# Shaping a minibinder for a bacterial DUF4160 protein

The target, a bacterial DUF4160 domain-containing protein: MPKLYEYFGLIVLFYSNEHEPIHVHGKYQGAESKAEIIIDNGEIADIHYFSLRGKRPMDSKKLKDFKIIVEYFAEEIVQSWIDYFVLHKPVATTKNTQKIRQV

The starting minibinder, 77 residues long: QKTYKTYDLIIPKSDTEKVDKFYDIIDNSPNGSRLPTLKPKMKAFMVRTEIDGIPLEIVLIERDGFLYVKIIDLSNQ

This is the structural model for those sequences.
């Protein structure tokens, strides 16, 4: 299961993700969240976030970090999904050492 | 966590009969959509459909003269 991003201890990765909606998991110190990327007519229309039954939810600060990284990299996540699951190509982990700021 | 049966095909675009059949599935499916890609010569499509009572998800990627097809059998979830 490939790691896509590391961001101040937050890990964003694919689990089994072979169908729509395309989704990633965020893990931080035992807490976990899921993001589902909703695609409409060739564009990312929305991103939905979920806690997981039986997993500790992220606190509000770390959930905000998860949303920031997923929204910033949303198109790259879709491309990585295609590359890994459909084209069977390896995907690299992007390590972010600087805070991502939205303008 | 669920696992699905999957089938992978690589079809040269010169095999126009097979290519046309897969595009007909996309065109006739109300739940199909193009996927965004970052690669300029890649076209990507995803559709959910049902064939002979079997729910399927089909992903088609056009690249480098080939059609890469992944078929996901959504039964037995």
């Amino acid at each position: 299961m490939p790691k896509l991003y590391e961001y101040f201890g937050l890990i964003v990765l694919f689990y089994s993700n072979e169908h729509e909606p395309i989704h990633v998991h965020g893990k931080y110190q035992g807490a976990e969240s899921k993001a589902e990327i909703i695609i409409d007519n060739g564009e990312i229309a929305d991103i939905h976030y979920f806690s997981l039954r039986g997993k500790r939810p992220m606190d509000s600060k770390k959930l905000k970090d998860f949303k920031i990284i997923v929204e910033y990299f949303a198109e790259e996540i879709v491309q990585s999904w295609i590359d890994y699951f459909v084209l069977h190509k390896p995907v690299a982990t992007t390590k972010n050492t600087q805070k991502i700021r939205q303008v | 966590q669920k696992t699905y049966k999957t089938y992978d095909l690589i079809i040269p675009k010169s095999d126009t009969e097979k290519v046309d059949k897969f595009y007909d599935i996309i065109d006739n499916s109300p739940n199909g959509s193009r996927l965004p890609t970052l690669k300029p010569k890649m076209k990507a499509f995803m559709v959910r459909t049902e064939i002979d009572g079997i729910p399927l998800e089909i992903v088609l990627i056009e690249r480098d003269g080939f059609l890469y097809v992944k078929i996901i059998d959504l039964s037995n979830q």

The site on the target includes a helical stretch bearing nonpolar Val78, Trp81, Ile82, Phe85, Val86 and Leu87, with Ile39 on a nearby strand. Acidic Glu75 and Glu76 lie at one end of that stretch, His88 and Lys89 follow the other, and a polar loop runs from Asn17 to Glu20. The binder meets this surface with its strands and loops.

All structures and outcomes here come from computer prediction, and none has been measured in an experiment. Each candidate is compared with the parent sequence, meaning the best design so far. Mutations are always in the binder.

## The binder's long loop and the edges of the site

Problem: Pro36, in the binder's long loop, nestles against target Ile39, Gly42 and Val78. What does Pro36→Val do?

Solution: It is expected to hurt binding greatly, so Pro36 stays. The candidate cannot be placed reliably on the target. Valine is also nonpolar, which suggests that proline's ring and its hold on the backbone are what matter.

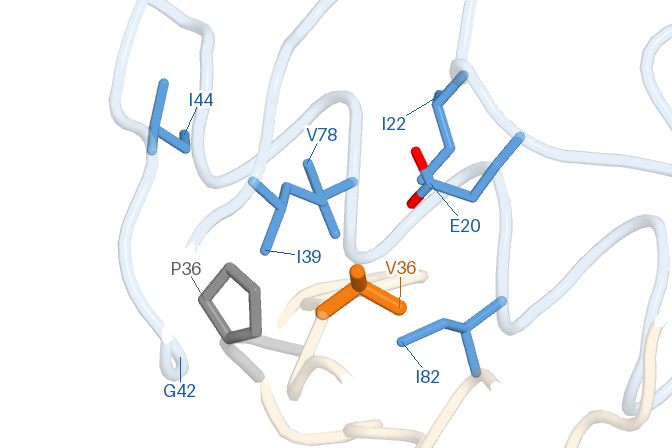
Pro36→Val overlaid on the parent's pose near target Ile39, Gly42 and Val78, with the old side chain gray, the new one orange and target residues blue. In every panel, a dashed line is a polar contact in that particular model; the text counts only contacts that most of the models share.

Problem: Arg63, on the binder's third strand, lies close to target Lys89. How does Arg63→Glu fare?

Solution: It is predicted to boost binding, and this candidate becomes the parent sequence. Glu63 forms a salt bridge with Lys89, and binder Met42 now meets target Ile82. Turning repulsion between positive charges into attraction is the likely reason.

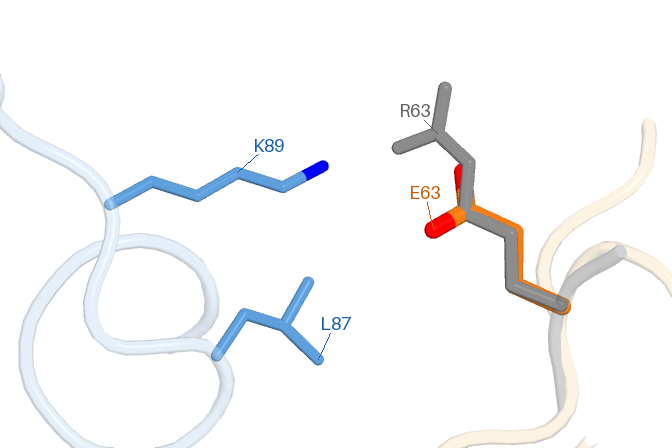
Arg63→Glu beside target Leu87 and Lys89.

Problem: Gln1, at the binder's tip, has no lasting contact with the target. Does Gln1→Arg matter?

Solution: Predicted binding is about the same, and Gln1 is kept. Arg1 lies against target Glu18 and forms a salt bridge, but an ion pair on a presumably mobile terminus may be worth little.

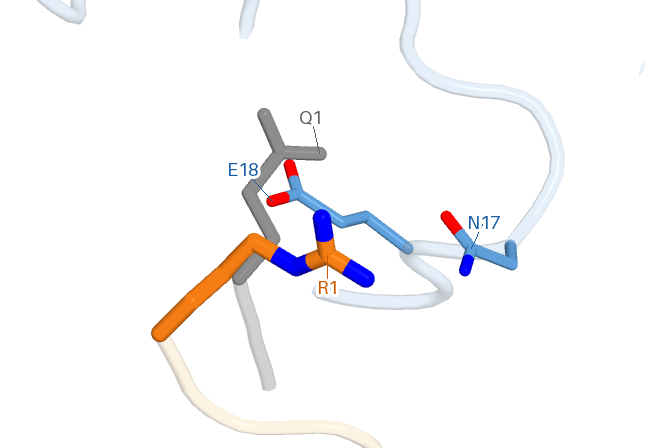
Gln1→Arg near target Asn17 and Glu18, with the parent overlaid on the new pose.

Problem: Binder Lys39, in the long loop, touches target Gln79 and pairs with Asp83, while sitting near the target's positive Lys89. What follows from Lys39→Leu?

Solution: The mutation is predicted to diminish binding and is dropped. Leucine still touches Gln79, but the salt bridge disappears, as does binder Met42's contact with target Ile82. These losses seem to outweigh new contacts elsewhere with target Asn41 and Pro21.

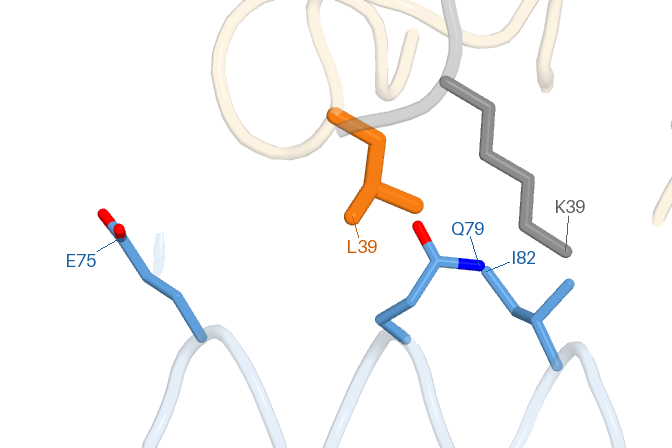
Lys39→Leu near target Glu75, Gln79 and Ile82, with the parent overlaid on the new pose.

Problem: Near the binder's tip, Lys2 grazes target Glu18. In the long loop, Leu38 lies across target Glu75, Glu76 and Gln79, its backbone hydrogen-bonded to Gln79. What about Lys2→His with Leu38→Asn?

Solution: Little change in binding is expected, and the parent sequence stands. His2 brushes target Glu20, while Asn38 keeps only the backbone bond. New contacts may compensate: binder Thr37 hydrogen-bonds to Gln79, and binder Arg34 leans on target Gly42.

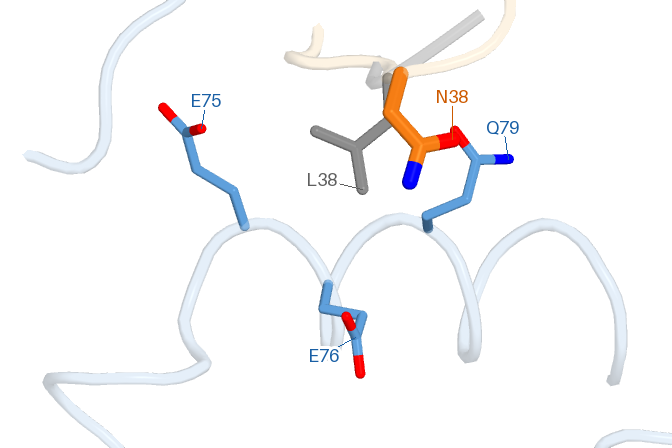
Leu38→Asn beside target Glu75, Glu76 and Gln79.

## Along the target's helical face

Problem: Binder Met42, in the long loop, rests on target Ile82, and Tyr68, on the fourth strand, rests on target Leu87. How do Met42→Ile and Tyr68→Trp fare together?

Solution: They are predicted to diminish binding sharply, and neither is kept. No dependable complex emerges. A branched isoleucine or a bulkier ring could disturb the fit, but their effects cannot be separated.

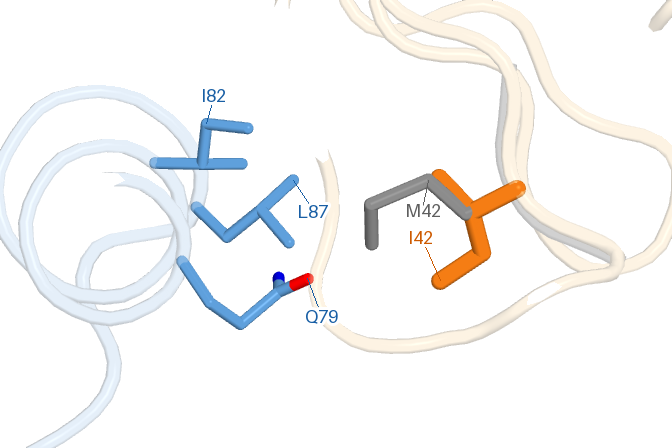
Met42→Ile overlaid on the parent's pose near target Gln79, Ile82 and Leu87.

Problem: Binder loop residue Arg34 shares a backbone hydrogen bond with target Gly42, and Leu38 covers target Glu75, Glu76 and Gln79. What comes of Arg34→Trp with Leu38→Ile?

Solution: This pair is expected to hurt binding and is set aside. Both positions keep their contacts, binder Ser33 gains a hydrogen bond to the backbone of target Asn41, and binder Glu57 comes near the like charge of target Glu20. That repulsion may contribute, though the contacts give no clear explanation.

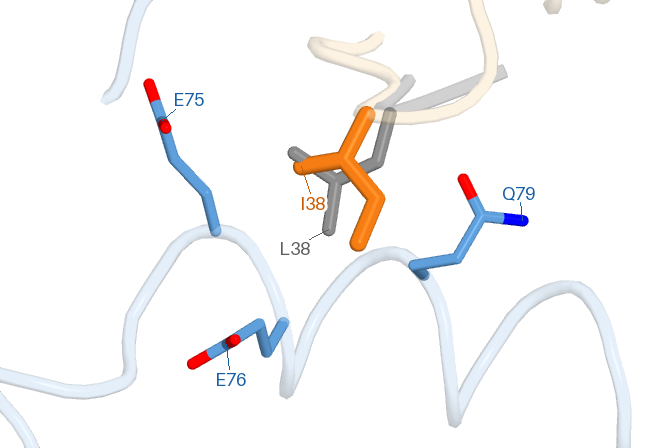
Leu38→Ile beside target Glu75, Glu76 and Gln79.

Problem: Binder Gln1 has no regular partner, while Met42 touches target Ile82. What happens with Gln1→Ile plus Met42→Ile?

Solution: The combination is expected to hurt binding severely, so the parent sequence stays. The candidate's placement on the target is uncertain. Both candidates containing Ile42 fare similarly, hinting that flexible methionine suits this spot, although neither isolates that mutation.

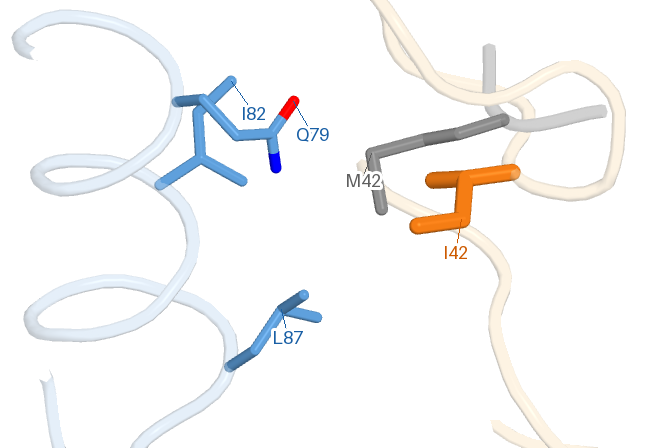
Met42→Ile near target Gln79, Ile82 and Leu87.

## The target's polar loop and the patch around its Ile39

Problem: Ile72, on the binder's fourth strand, sits against target His19. What is the effect of Ile72→Asn?

Solution: It is predicted to diminish binding, and Ile72 remains. Asn72 still touches His19 and adds a hydrogen bond to its backbone. That bond may not repay the cost of stripping water from an amide and giving up nonpolar surface.

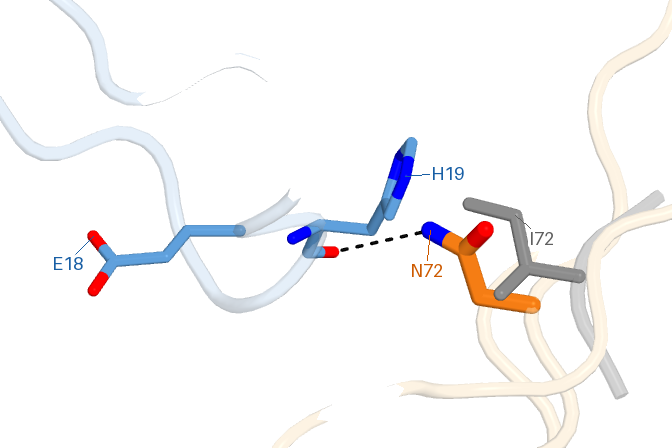
Ile72→Asn beside target Glu18 and His19.

Problem: In the binder's loops, Thr3 makes no consistent target contact and Ser33 only skims target Asn41. Where do Thr3→His and Ser33→Ile lead?

Solution: Together they are expected to help binding, and both enter the parent sequence. Ile33 settles against target Ile39, while binder Arg34 gains contact with target Gly42 and a hydrogen bond to the backbone of Asn41. His3 finds no steady partner, so added nonpolar packing is a plausible cause, though neither mutation is tested alone.

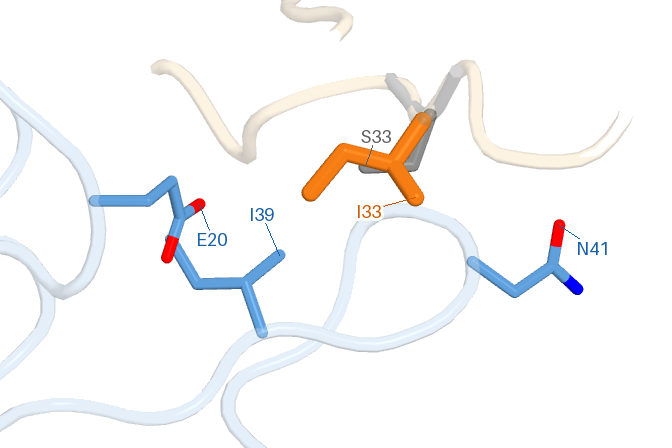
Ser33→Ile near target Glu20, Ile39 and Asn41.

Problem: Leu35, in the binder's long loop, contacts target Ile39 and Ile82. How does Leu35→Phe compare?

Solution: Phenylalanine is predicted to diminish binding and is not adopted. It keeps both partners and also reaches target Glu20 and Trp81, but binder Met46 loses Trp81 and binder Arg34 loses its bond to Asn41. The ring probably gains its contacts by crowding its neighbours.

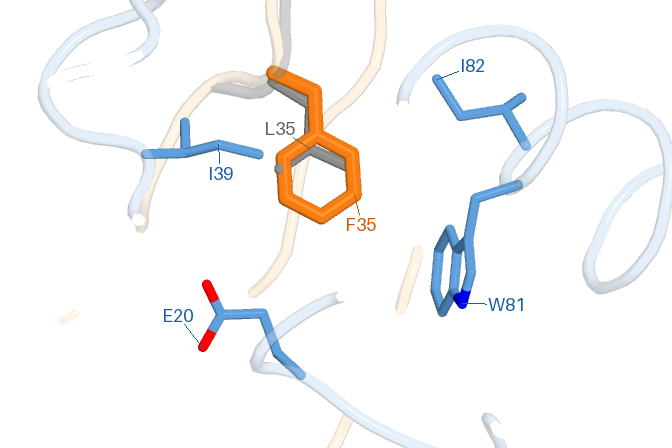
Leu35→Phe among target Glu20, Ile39, Trp81 and Ile82.

## Beside target His88

Problem: Asp8, on the binder's first strand, hydrogen-bonds to target His88. What does Asp8→Tyr bring?

Solution: Predicted binding hardly moves, so Asp8 stays. Tyr8 lies against His88 and bonds to the backbone of target Phe85, while binder Arg34's bond to target Asn41 is lost. The exchange appears roughly even.

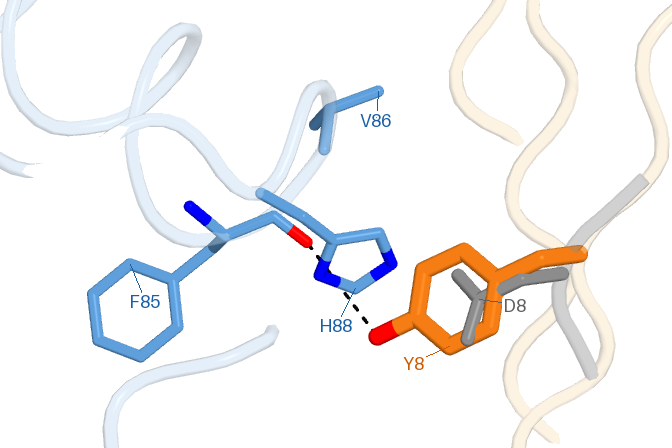
Asp8→Tyr near target Phe85, Val86 and His88.

Problem: Starting from that same hydrogen bond to target His88, what does Asp8→Gln do?

Solution: It is expected to leave binding much as it is, and is not carried forward. Gln8 both touches and hydrogen-bonds to His88, and binder Arg34 again loses its bond to target Asn41. Position 8 apparently does not need a negative charge.

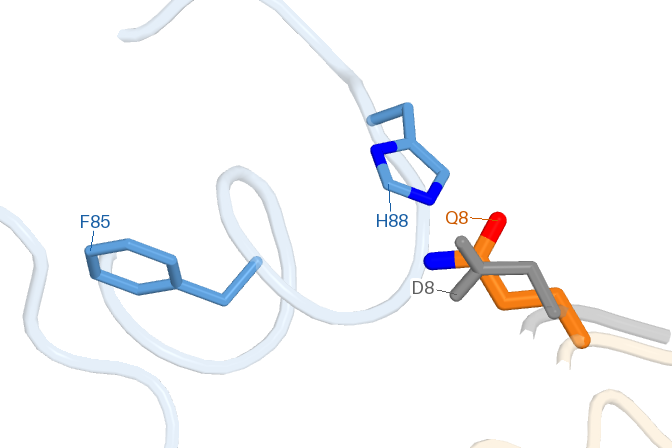
Asp8→Gln beside target Phe85 and His88.

## The middle of the binder's long loop

Problem: Binder Leu35 rests against target Ile39 and Ile82. What happens with Leu35→Val?

Solution: It is predicted to diminish binding steeply, and Leu35 stays. No trustworthy arrangement of the complex is found. Valine may be too short to reach both isoleucines, and since phenylalanine also falls behind, the position seems particular about size and shape.

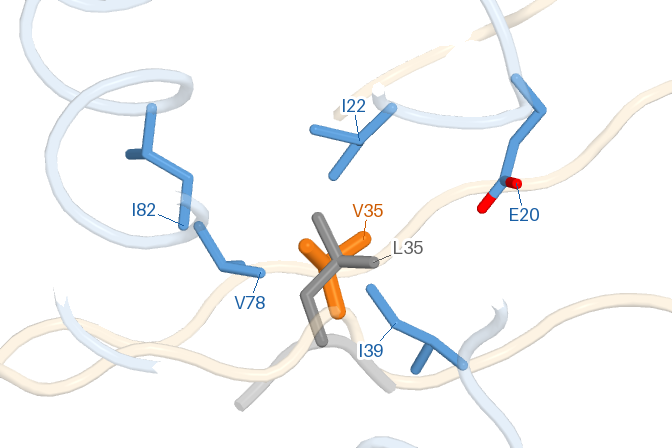
Leu35→Val overlaid on the parent's pose near target Ile39, Val78 and Ile82.

Problem: Binder Leu38 lies over target Glu75, Glu76 and Gln79. Which way does Leu38→Lys go?

Solution: It is expected to hurt binding, and leucine is retained. Lys38 keeps those contacts and adds a salt bridge to Glu75. Elsewhere, binder His3 meets target Asn17, but binder Arg34 loses its bond to target Asn41 and binder Glu57 leaves target His19. A probably exposed salt bridge may be too weak to offset these shifts.

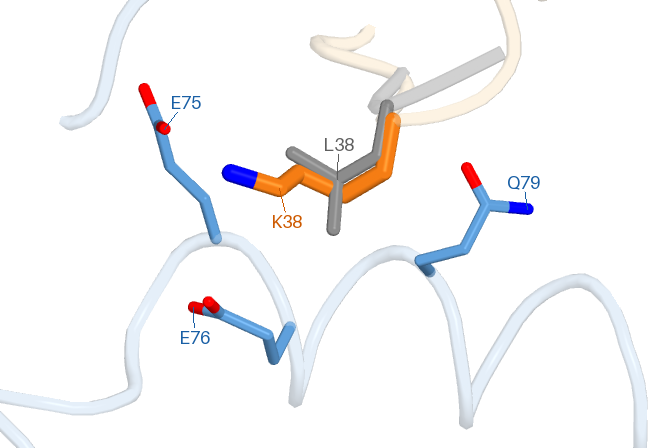
Leu38→Lys beside target Glu75, Glu76 and Gln79.

Problem: Binder Leu35 touches target Ile39 and Ile82, while Arg48, on the binder's second strand, hydrogen-bonds to the backbone of target Glu20. What do Leu35→His and Arg48→Leu do together?

Solution: They are expected to hurt binding badly and are discarded. The candidate has no clear position on the target. Polar histidine may sit poorly between isoleucines, and leucine cannot make arginine's side-chain hydrogen bond, so either could be responsible.

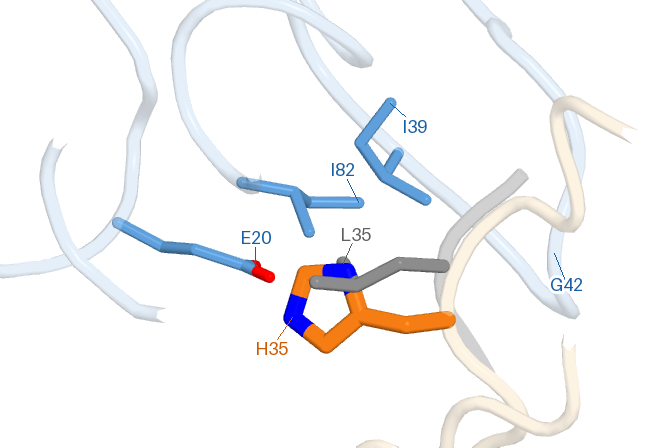
Leu35→His near target Glu20, Ile39, Gly42 and Ile82.

Problem: Binder Leu35 meets those same two isoleucines, and Leu38 spans target Glu75, Glu76 and Gln79. How does Leu35→Phe fare alongside Leu38→Glu?

Solution: The pair is predicted to diminish binding greatly, leaving the parent sequence unchanged. The complex cannot be modelled with confidence. The drop exceeds that for Phe35 alone, perhaps because Glu38 is repelled by the target's two glutamates.

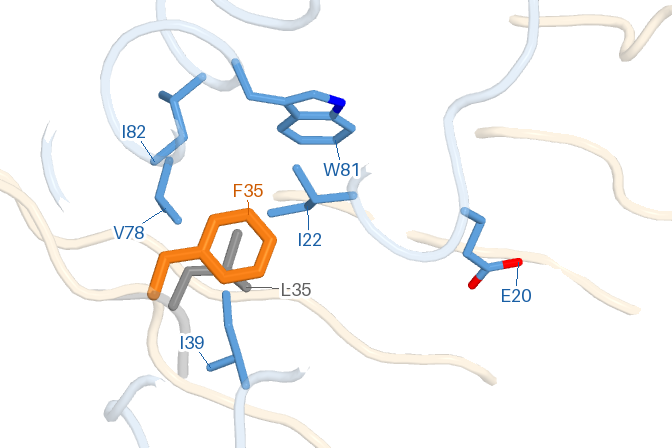
Leu35→Phe near target Ile39, Val78, Trp81 and Ile82.

## The binder's second and third strands

Problem: Ile61, on the binder's third strand, contacts target Ile82, Val86 and Leu87. What follows from Ile61→Val?

Solution: It is expected to help binding, and Val61 joins the parent sequence. Valine keeps the same partners, while binder Arg34 loses its bond to target Asn41. The contacts do not explain the gain, though a smaller side chain might fit with less strain.

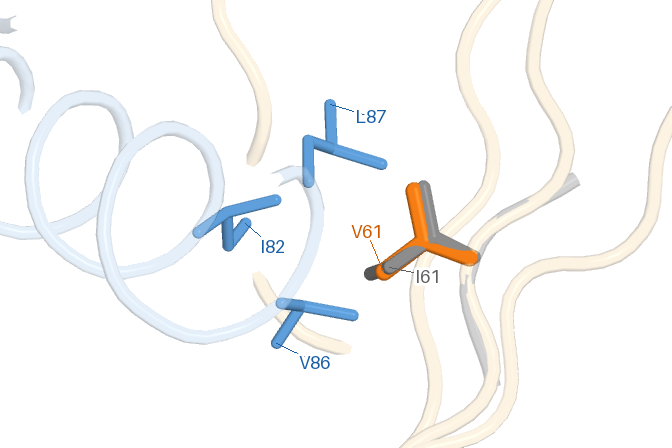
Ile61→Val against target Ile82, Val86 and Leu87.

Problem: Binder Arg48 now forms a salt bridge with target Glu20. Glu57, on the binder's third strand, touches target His19 and Glu20, bonding to the latter's backbone while lying near its negative charge. What about Arg48→Asp with Glu57→Gln?

Solution: Predicted binding stays about level, and neither mutation is kept. Asp48 merely brushes Glu20, while Gln57 preserves the packing and hydrogen bond without the repulsion. Losing an attraction and removing a repulsion may roughly cancel.

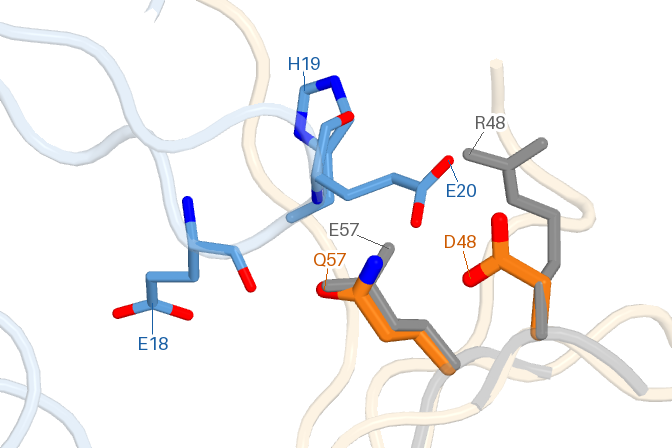
Arg48→Asp and Glu57→Gln near target Glu18, His19 and Glu20.

## The whole interface

The best design carries Thr3→His, Ser33→Ile, Ile61→Val and Arg63→Glu. It is predicted to bind far better than the starting minibinder, and its interface is modelled with confidence.

Its sequence: QKHYKTYDLIIPKSDTEKVDKFYDIIDNSPNGIRLPTLKPKMKAFMVRTEIDGIPLEIVLVEEDGFLYVKIIDLSNQ

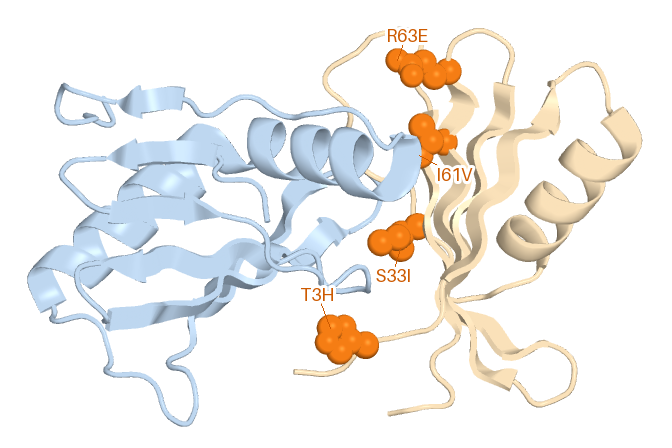
The final complex, with the target pale blue, the binder pale orange and the side chains that differ from the start as orange spheres.

The predictions favor closely fitted nonpolar side chains over the target's Ile39 and helical face. In the binder's long loop, these are Ile33, Leu35, Pro36 and probably Met42. On the strands, position 61 does better with valine than isoleucine, and Met46, Val59, Tyr68 and Lys70 extend the contact. Beside target His19, position 72 does better with isoleucine than asparagine.

Around the rim, the predictions favor a positive side chain at binder position 39 for target Asp83 and a negative one at 63 for target Lys89. Position 8 tolerates several hydrogen-bonding side chains, and Leu38 remains a sound choice over the acidic end of the helical stretch.

They argue against valine at 36, a larger or smaller residue at 35, a charge at 38 and, less certainly, isoleucine at 42. An extra salt bridge or hydrogen bond is no guarantee of better predicted binding, especially when it replaces a nonpolar side chain that already fits.